# Antibody design against an SDR family oxidoreductase

The target is an SDR family NAD(P)-dependent oxidoreductase from Eubacteriales, possibly just one domain of it.

Target sequence: MFPPVHLNEKKLRSKLQEKTILITGASFGIGEKLTYLLADMKIHLILVARTEEKLLTMKREIEKKVAKVSVFQADLRNSEEIKELLKR

Starting antibody Fv, numbered sequentially along each chain: VH: QVQLVQSGAEVKKPGSSVKVSCKASGGTFRNSAISWVRQAPGQGLEWMGGIVVILGLKNYAQKFQGRVTITADESTSTAYMELSSLRSEDTAVYYCARREVEVLGFIIILHPDSEIWGQGTTVTVSS VL: QSALTQPASVSASPGQSITISCTGTSSDIGYNFPLSWYQQHPGKAPKLLIFDVSKRPSGVSHRFSGSKSGNTASLTISGLQAEDEADYYCSSDQHDFEYVFGTGTKVTVL

A model of the two together, with the target as the first chain:
Amino acid sequence: MFPPVHLNEKKLRSKLQEKTILITGASFGIGEKLTYLLADMKIHLILVARTEEKLLTMKREIEKKVAKVSVFQADLRNSEEIKELLKR
Amino acid sequence: QVQLVQSGAEVKKPGSSVKVSCKASGGTFRNSAISWVRQAPGQGLEWMGGIVVILGLKNYAQKFQGRVTITADESTSTAYMELSSLRSEDTAVYYCARREVEVLGFIIILHPDSEIWGQGTTVTVSS
Amino acid sequence: QSALTQPASVSASPGQSITISCTGTSSDIGYNFPLSWYQQHPGKAPKLLIFDVSKRPSGVSHRFSGSKSGNTASLTISGLQAEDEADYYCSSDQHDFEYVFGTGTKVTVL
């Protein structure tokens, strides 16, 4: 459940405004889509994924708008427990 | 109410290593972003590195890259910072600090207002 | 990499107001970047006073206020009291796990 199915966009934006957040799996799927949805907000997005080049491309695109982006290349493959906890 | 208790003072010789512990009580340890900050005598604060426990995600200041290792043990609710190849310039008080993180699936929200500090660990490097 | 610049010391009498500056660049303070202020008494760990430029954690006196203009952040202490005598640091959070601290300011209460 990422994010909770009942959280609408307006509530999500209100919760995340002016926050620092990490987005895991930011280079694909729902993580990528959410990242672009938040790009027009006053927010600090830390994009975490294994492939740095895609994240840098996203950073360049998003920082033309409002959000500040930091890219963090990380290998999360040794963590099935982390993936399960993140689904919560 | 979270508290951080650090290990006791250490005296080390140049070229050796030190490992400082930071035990958290209260709260949920895996929902922690833990930073390590040091302060040499009469000097300012210097950030060394940190870890987001739930992710095992680590970041080190460039100055310390290659000499510092930060780890966390969820079973004991303890974070560790190890600094190798010690020099006299590494004489300092070493602090851990914790911010709570809020997990919403693949989104992790940091709460800077939750920040608390350990009491500090004095490390003296001398011949 | 680059430290945030603060005055080395500031002093004033009880009851007066002081302002501590913290100067960086457009890429740290001038950009929409989180900024915090810390108080440190001798022999003690730092304590968070201000986060996100101007917000106070629970339990921090309203005598402490923060602001930012251009590449300079400011901490103001109004109604200066003896217990405010301490070192003060700003910090800019470039990544959530990476802080850049200011050079520090010693506040003396005359």
């Amino acid at each position: 459940m990422f994010p909770p199915v009942h959280l609408n966009e307006k509530k999500l934006r209100s919760k995340l405004q002016e926050k620092t957040i990490l987005i895991t799996g930011a280079s694909f799927g729902i993580g990528e889509k959410l990242t672009y949805l938040l790009a027009d907000m006053k927010i600090h997005l830390i994009l975490v994924a294994r492939t740095e080049e895609k994240l840098l491309t996203m950073k360049r695109e998003i920082e033309k708008k409002v959000a500040k982006v930091s890219v963090f290349q990380a290998d999360l493959r040794n963590s099935e427990e982390i993936k399960e906890l993140l689904k919560r | 109410q979270v508290q951080l208790v650090q290990s006791g003072a250490e005296v080390k010789k140049p070229g050796s290593s030190v490992k400082v512990s930071c035990k958290a009580s209260g709260g949920t340890f895996r929902n922690s972003a833990i930073s390590w900050v040091r302060q040499a005598p009469g000097q300012g604060l210097e950030w060394m590195g940190g870890i987001v426990v739930i992710l095992g995600l680590k970041n080190y200041a460039q100055k310390f890259q290659g000499r510092v290792t930060i780890t966390a043990d969820e079973s004991t609710s303890t974070a560790y910072m190890e600094l190798s190849s010690l020099r006299s310039e590494d004489t300092a008080v070493y602090y851990c600090a914790r911010r709570e993180v809020e997990v919403l699936g693949f989104i992790i929200i940091l709460h800077p207002d939750s920040e608390i500090w350990g009491q500090g660990t004095t490390v003296t490097v001398s011949s | 990499q680059s430290a945030l610049t603060q005055p080395a010391s500031v002093s004033a009498s009880p009851g007066q107001s002081i302002t501590i500056s913290c100067t960086g660049t457009s890429s740290d303070i001038g950009y929409n970047f989180p900024l915090s202020w810390y108080q440190q008494h001798p022999g003690k760990a730092p304590k968070l006073l201000i986060f996100d430029v101007s917000k106070r954690p629970s339990g921090v006196s309203h005598r402490f206020s923060g602001s930012k203009s251009g590449n300079t952040a400011s901490l103001t202490i109004s109604g200066l009291q003896a217990e405010d005598e301490a070192d003060y640091y700003c910090s800019s959070d470039q990544h959530d796990f990476e802080y850049v601290f200011g050079t520090g300011t010693k506040v003396t209460v005359l």

Every structure and outcome here is a computer prediction, not a laboratory measurement.

## CDR-H3 and the target's strands

The first round combines heavy R30M, I108F and I109M. Arg30 sits near the like-charged target Arg88, Ile108 pairs backbones with target Leu22, and Ile109 rests on target Leu16, Lys19 and Ile21. Does predicted binding drop? Yes, so the starting design remains the current lead. Met30 meets target Leu85 and Phe108 adds target Thr24, but Met109 trades target Leu16 for Lys15, and heavy Leu110 loses its packing against target Thr20. Bulkier residues may crowd the paired strands.

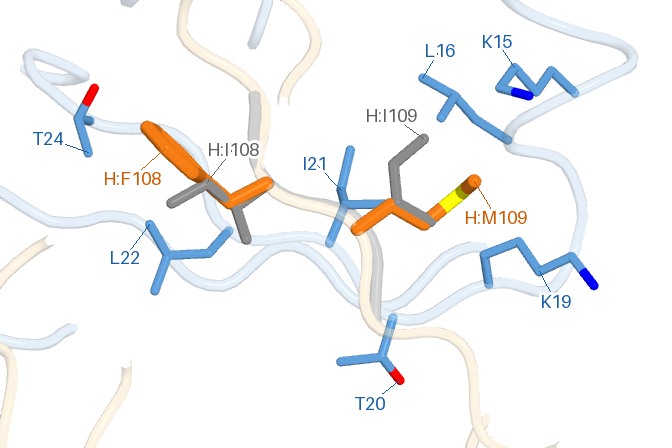
Heavy I108F and I109M near target Leu16, Ile21 and Leu22, with old side chains gray, new ones orange and target residues blue. Here and below, any dashes link polar atoms that lie close in one sampled model; a bond that most other predictions lack is treated as absent in the text.

Next come heavy F106Q and light D96N. Phe106 hydrogen-bonds to target Thr24 and nestles among target Phe2, Ile23, Ile30, Gly31 and Leu34, while Asp96 has no steady partner. Do the swaps strengthen or weaken the modelled complex? They strengthen it, and both enter the current lead. Gln106 gives up the hydrophobic packing but adds a side-chain hydrogen bond to the Thr24 backbone, and Asn96 grazes target residues 70–72. Either amide could be responsible.

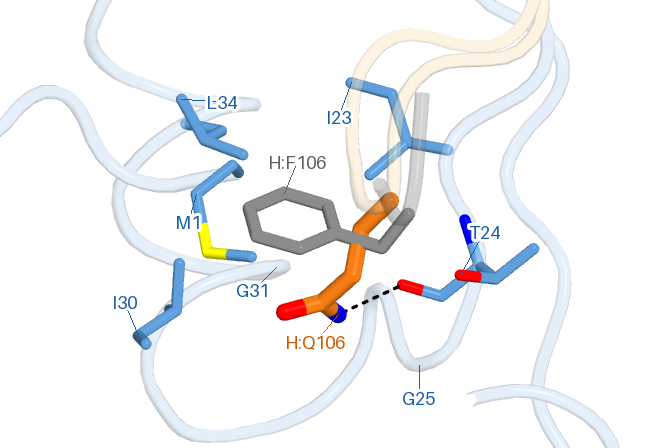
Heavy F106Q near target Thr24, Ile30 and Leu34.

Is the binder improved by heavy I108V with light H95D, where Ile108 lies along target Leu22 and His95 brushes target Lys59 and Ser70? It appears not; predicted binding holds, and the lead stands. Val108 preserves the backbone pairing and packing, probably because it is also branched and suits a strand. Asp95 makes only glancing contacts.

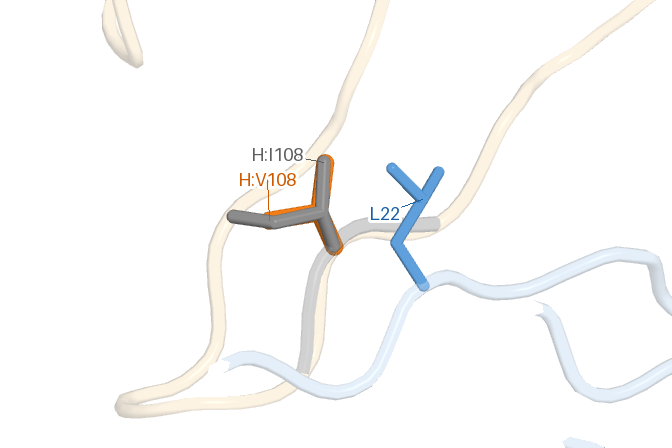
Heavy I108V beside target Leu22.

Now take heavy L110I and light N96D. Leu110 pairs backbones with target Thr20 and leans on it; Asn96 skims target residues 70–72. Does predicted binding fall? Yes, and neither swap stays. Ile110 retains the backbone bond but packs against target Leu22, while Asp96 only grazes target Ser70. Undoing the earlier amide may be the cost, though the pair cannot be separated.

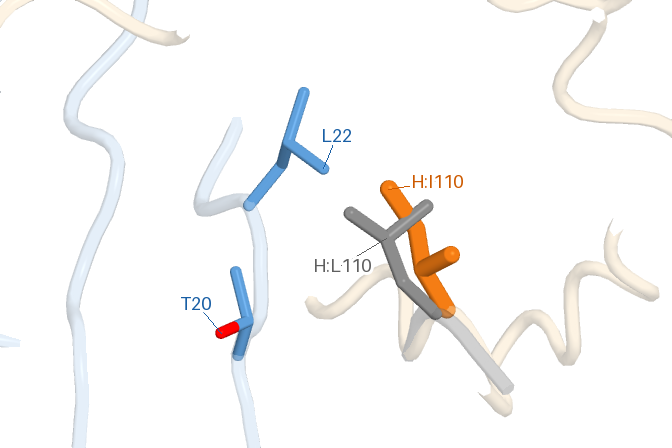
Heavy L110I near target Thr20 and Leu22.

## The hydrophobic patch and its surroundings

Heavy I54V and I107L alter Ile54, which touches target Leu85 and Leu86, and Ile107, which touches target Leu16, Ile21 and Leu34. Is the modelled complex stronger or weaker? Neither, so the lead is unchanged. Val54 keeps Leu86, and Leu107 exchanges Leu16 for target Phe2 and Ile23. Similar greasy contacts seem to substitute for one another.

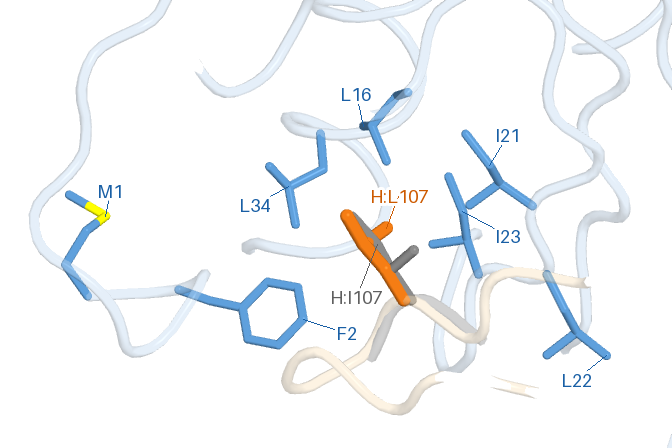
Heavy I107L among target Phe2, Ile21, Ile23 and Leu34.

Does the binder benefit from heavy I107V, on that same patch, with light D52N, where Asp52 brushes target Glu18? Apparently not; the prediction stays level and both are set aside. Val107 retains only target Ile21, while Asn52 hydrogen-bonds to the Glu18 backbone. A loss and a gain may cancel, or both may matter little.

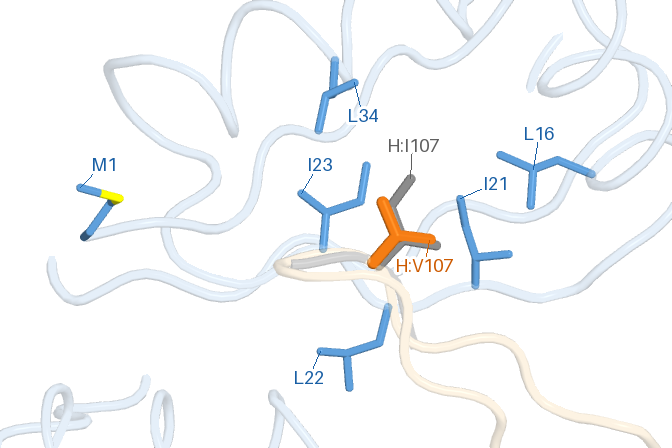
Heavy I107V near target Leu16, Ile21 and Leu34.

Consider heavy L57Y and Q106E. Leu57 sits against target Val48, Phe72 and Leu76, and Gln106 bonds to target Thr24. Does predicted binding drop? Yes, sharply, and the lead stays. The variant cannot be placed reliably, so explanations are tentative. Glutamate lacks glutamine's hydrogen-bond donor and brings charge near a greasy surface, while tyrosine may be too large.

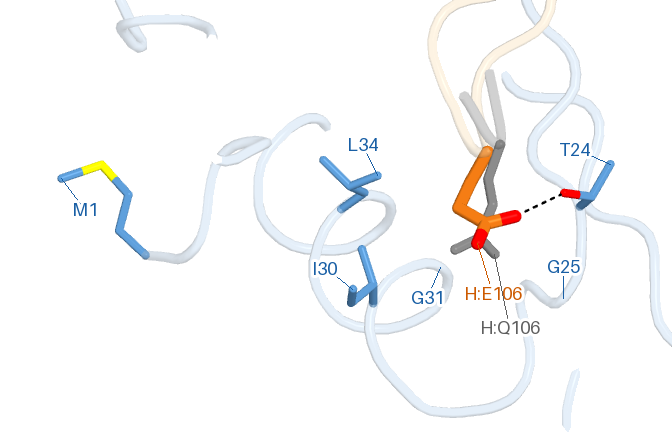
Heavy Q106E near target Thr24, Ile30 and Leu34.

The next round tries heavy I107M and I109V with light Y31H. Both isoleucines touch target Leu16 and Ile21, Ile107 also reaches target Leu34, and Tyr31 skims target Val66 and Lys68. Do the swaps tighten or loosen the modelled complex? They do neither and are left behind. Met107 and Val109 still cover Ile21, and His31 settles against Lys68. The patch seems tolerant of several medium-sized hydrophobic residues.

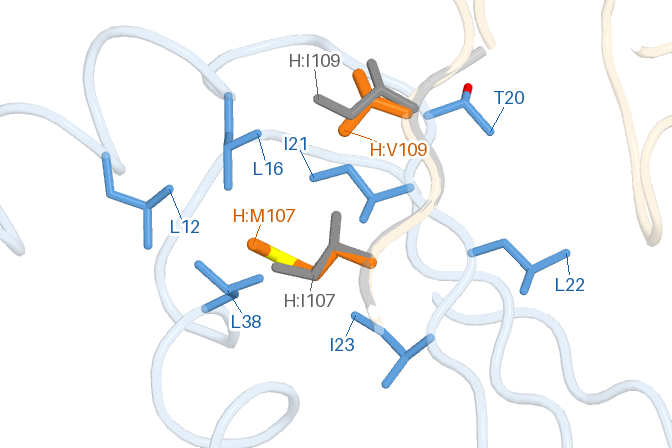
Heavy I107M and I109V near target Leu16, Ile21 and Ile23.

Is the design improved by heavy I107L, again on the Ile21 patch, with light F33L, which removes a ring resting on target Lys68? It appears not; predicted binding is similar, and the lead remains. Leu107 covers target Ile21, Ile23 and Leu34, Leu33 meets target His44, and light Tyr31 bonds to target Glu63. The contacts seem merely to be redistributed.

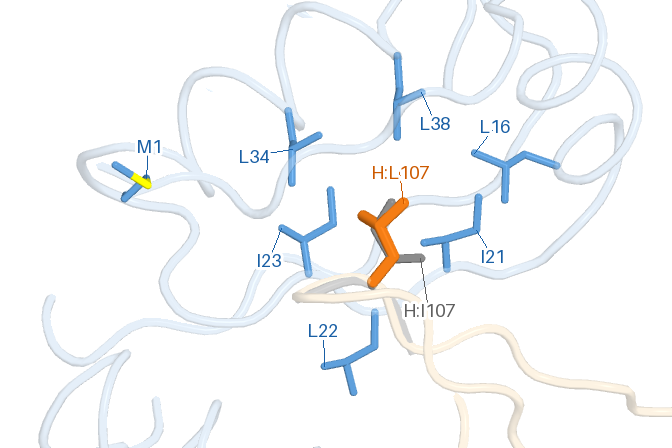
Heavy I107L near target Ile21, Ile23 and Leu34.

Judge heavy I108D and I109G with light Y31W. Ile108 lies along target Leu22, Ile109 covers target Leu16 and Ile21, and Tyr31 grazes target Val66 and Lys68. Does predicted binding drop? Yes, steeply, and all are discarded. No trustworthy binding arrangement emerges. Aspartate and glycine both favor strands poorly and remove hydrophobic surface, a plausible cause, though tryptophan's bulk could contribute.

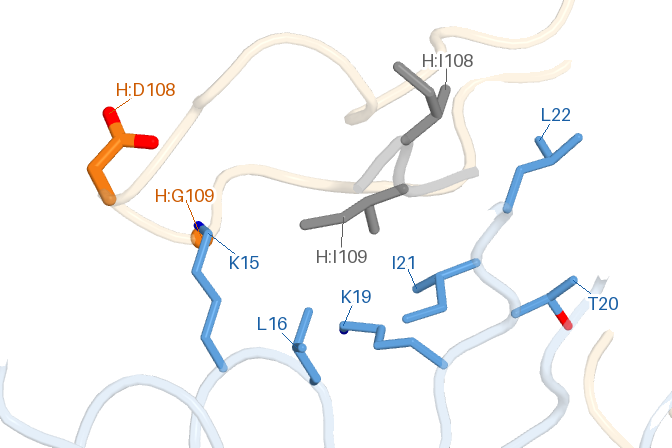
Heavy I108D and I109G laid onto the earlier design's pose, near target Leu16, Ile21 and Leu22.

## The light-chain loops and charged edges

Heavy E102R and light F33M replace a glutamate salt-bridged to target Lys15 and the ring on target Lys68. Do they strengthen or weaken the modelled complex? They weaken it, leaving the lead in place. Met33 still touches Lys68, but Arg102 finds no stable partner. Reversing the charge facing Lys15 is the likelier culprit.

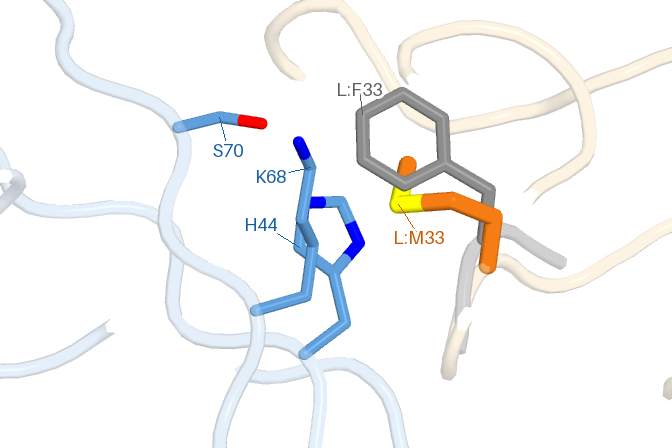
Light F33M near target His44, Lys68 and Ser70.

Is the binder improved by light G30R, P34Q and H95D? Gly30 has no steady contact, Pro34 rests on target His44, and His95 brushes target Lys59 and Ser70. It appears so; predicted binding rises, and all three join the current lead. Gln34 hydrogen-bonds to target Thr20 and lies against it, while Arg30 remains unpartnered and Asp95 marginal. Since H95D was in an earlier neutral round, Gln34 is the most plausible contributor.

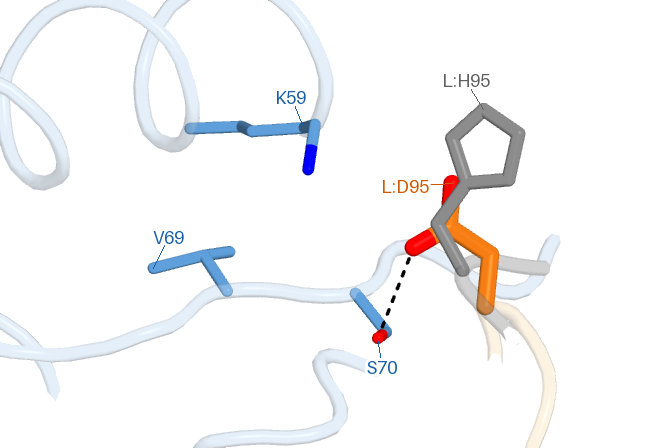
Light H95D near target Lys59, Val69 and Ser70.

Now come light Y31F and Q94G, where Tyr31 skims target Lys68 and Gln94 skims target His44 and Ser70. Does predicted binding drop? No, it climbs, and both are carried forward. The new residues make only faint contact, but light Gln34 and Asn96 gain hydrogen bonds to the backbones of target Lys19 and Val71, respectively. The swaps may let their neighbors settle better.

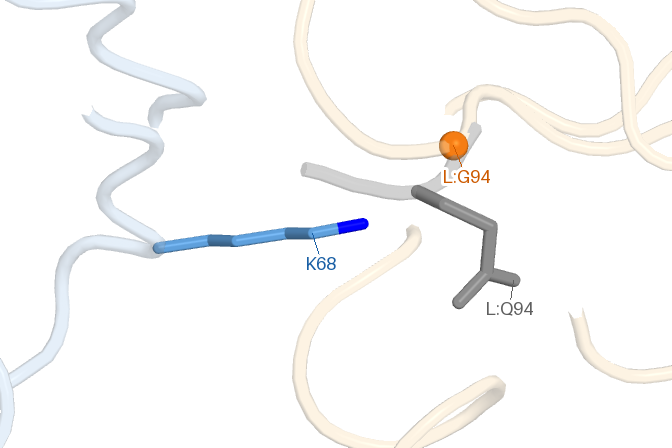
Light Q94G near target Lys68.

## Where CDR-H3 and CDR-L3 meet the target

Heavy L110I and D113E change the leucine paired with target Thr20 and an aspartate without a steady partner. Is the modelled complex strengthened or weakened? Neither, so the lead holds. Ile110 again keeps its backbone bond and packs against target Leu22. Glu113 forms a salt bridge with target Lys19, but light Gln34 loses its bond to that residue, perhaps offsetting the gain.

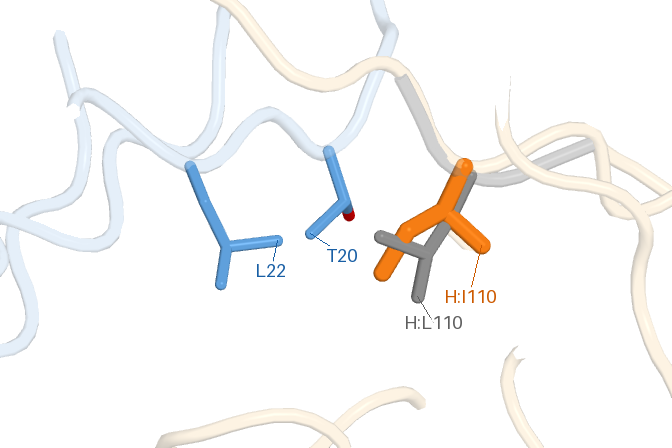
Heavy L110I beside target Thr20 and Leu22.

Does heavy I109A with light D95L improve the binder? Ile109 spans target Lys15, Leu16, Lys19 and Ile21, and Asp95 now hydrogen-bonds to target Ser70. It appears not; predicted binding worsens, and neither is kept. Ala109 only brushes Ile21, Leu95 turns to target Ile21 and Leu22, and heavy Leu110 loses target Thr20. The new packing probably cannot repay the disrupted strand pairing.

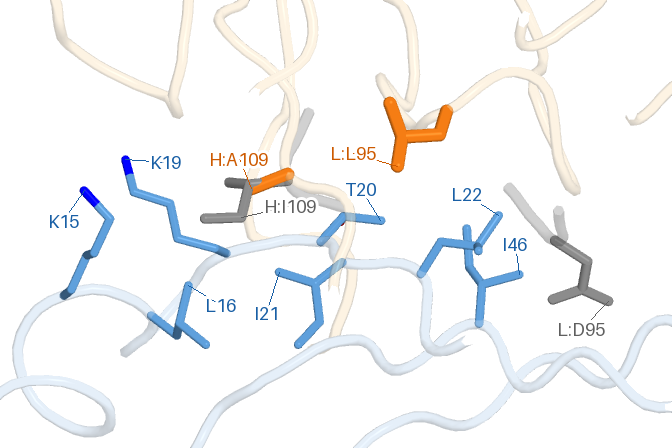
Heavy I109A and light D95L near target Leu16, Ile21 and Leu22.

## What this target wants

The best design carries heavy F106Q and light G30R, Y31F, P34Q, Q94G, H95D and D96N. It is predicted to bind far better than the start, with a confidently modelled interface.

Final sequence: VH: QVQLVQSGAEVKKPGSSVKVSCKASGGTFRNSAISWVRQAPGQGLEWMGGIVVILGLKNYAQKFQGRVTITADESTSTAYMELSSLRSEDTAVYYCARREVEVLGQIIILHPDSEIWGQGTTVTVSS VL: QSALTQPASVSASPGQSITISCTGTSSDIRFNFQLSWYQQHPGKAPKLLIFDVSKRPSGVSHRFSGSKSGNTASLTISGLQAEDEADYYCSSDGDNFEYVFGTGTKVTVL

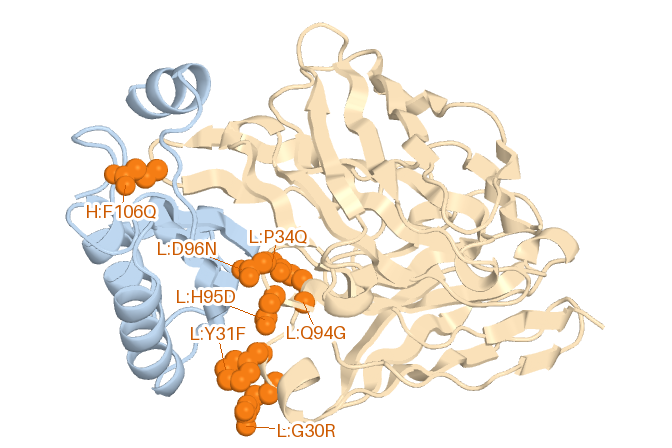
The final complex, with the target pale blue, the binder pale orange and side chains that differ from the start as orange spheres.

The predictions favor a CDR-H3 that extends the target's sheet, with heavy positions 106, 108 and 110 pairing backbones with target Thr24, Leu22 and Thr20. They favor glutamine at heavy 106, a medium hydrophobic residue at 107, isoleucine or valine at 108 and 109, and glutamate at 102 facing target Lys15. Heavy Leu57 and light Phe97 cover target Phe72. On the light chain, polar partners suit the surface: Gln34 for target Thr20, Asp95 for target Ser70 and Asn96 for the target Val71 backbone.

Because the swaps came in groups, the cautions are inferences. The predictions disfavor negative charge at heavy 106 or 108, positive charge at 102, very small residues at 109, and extra bulk at heavy 57 or along the paired strand.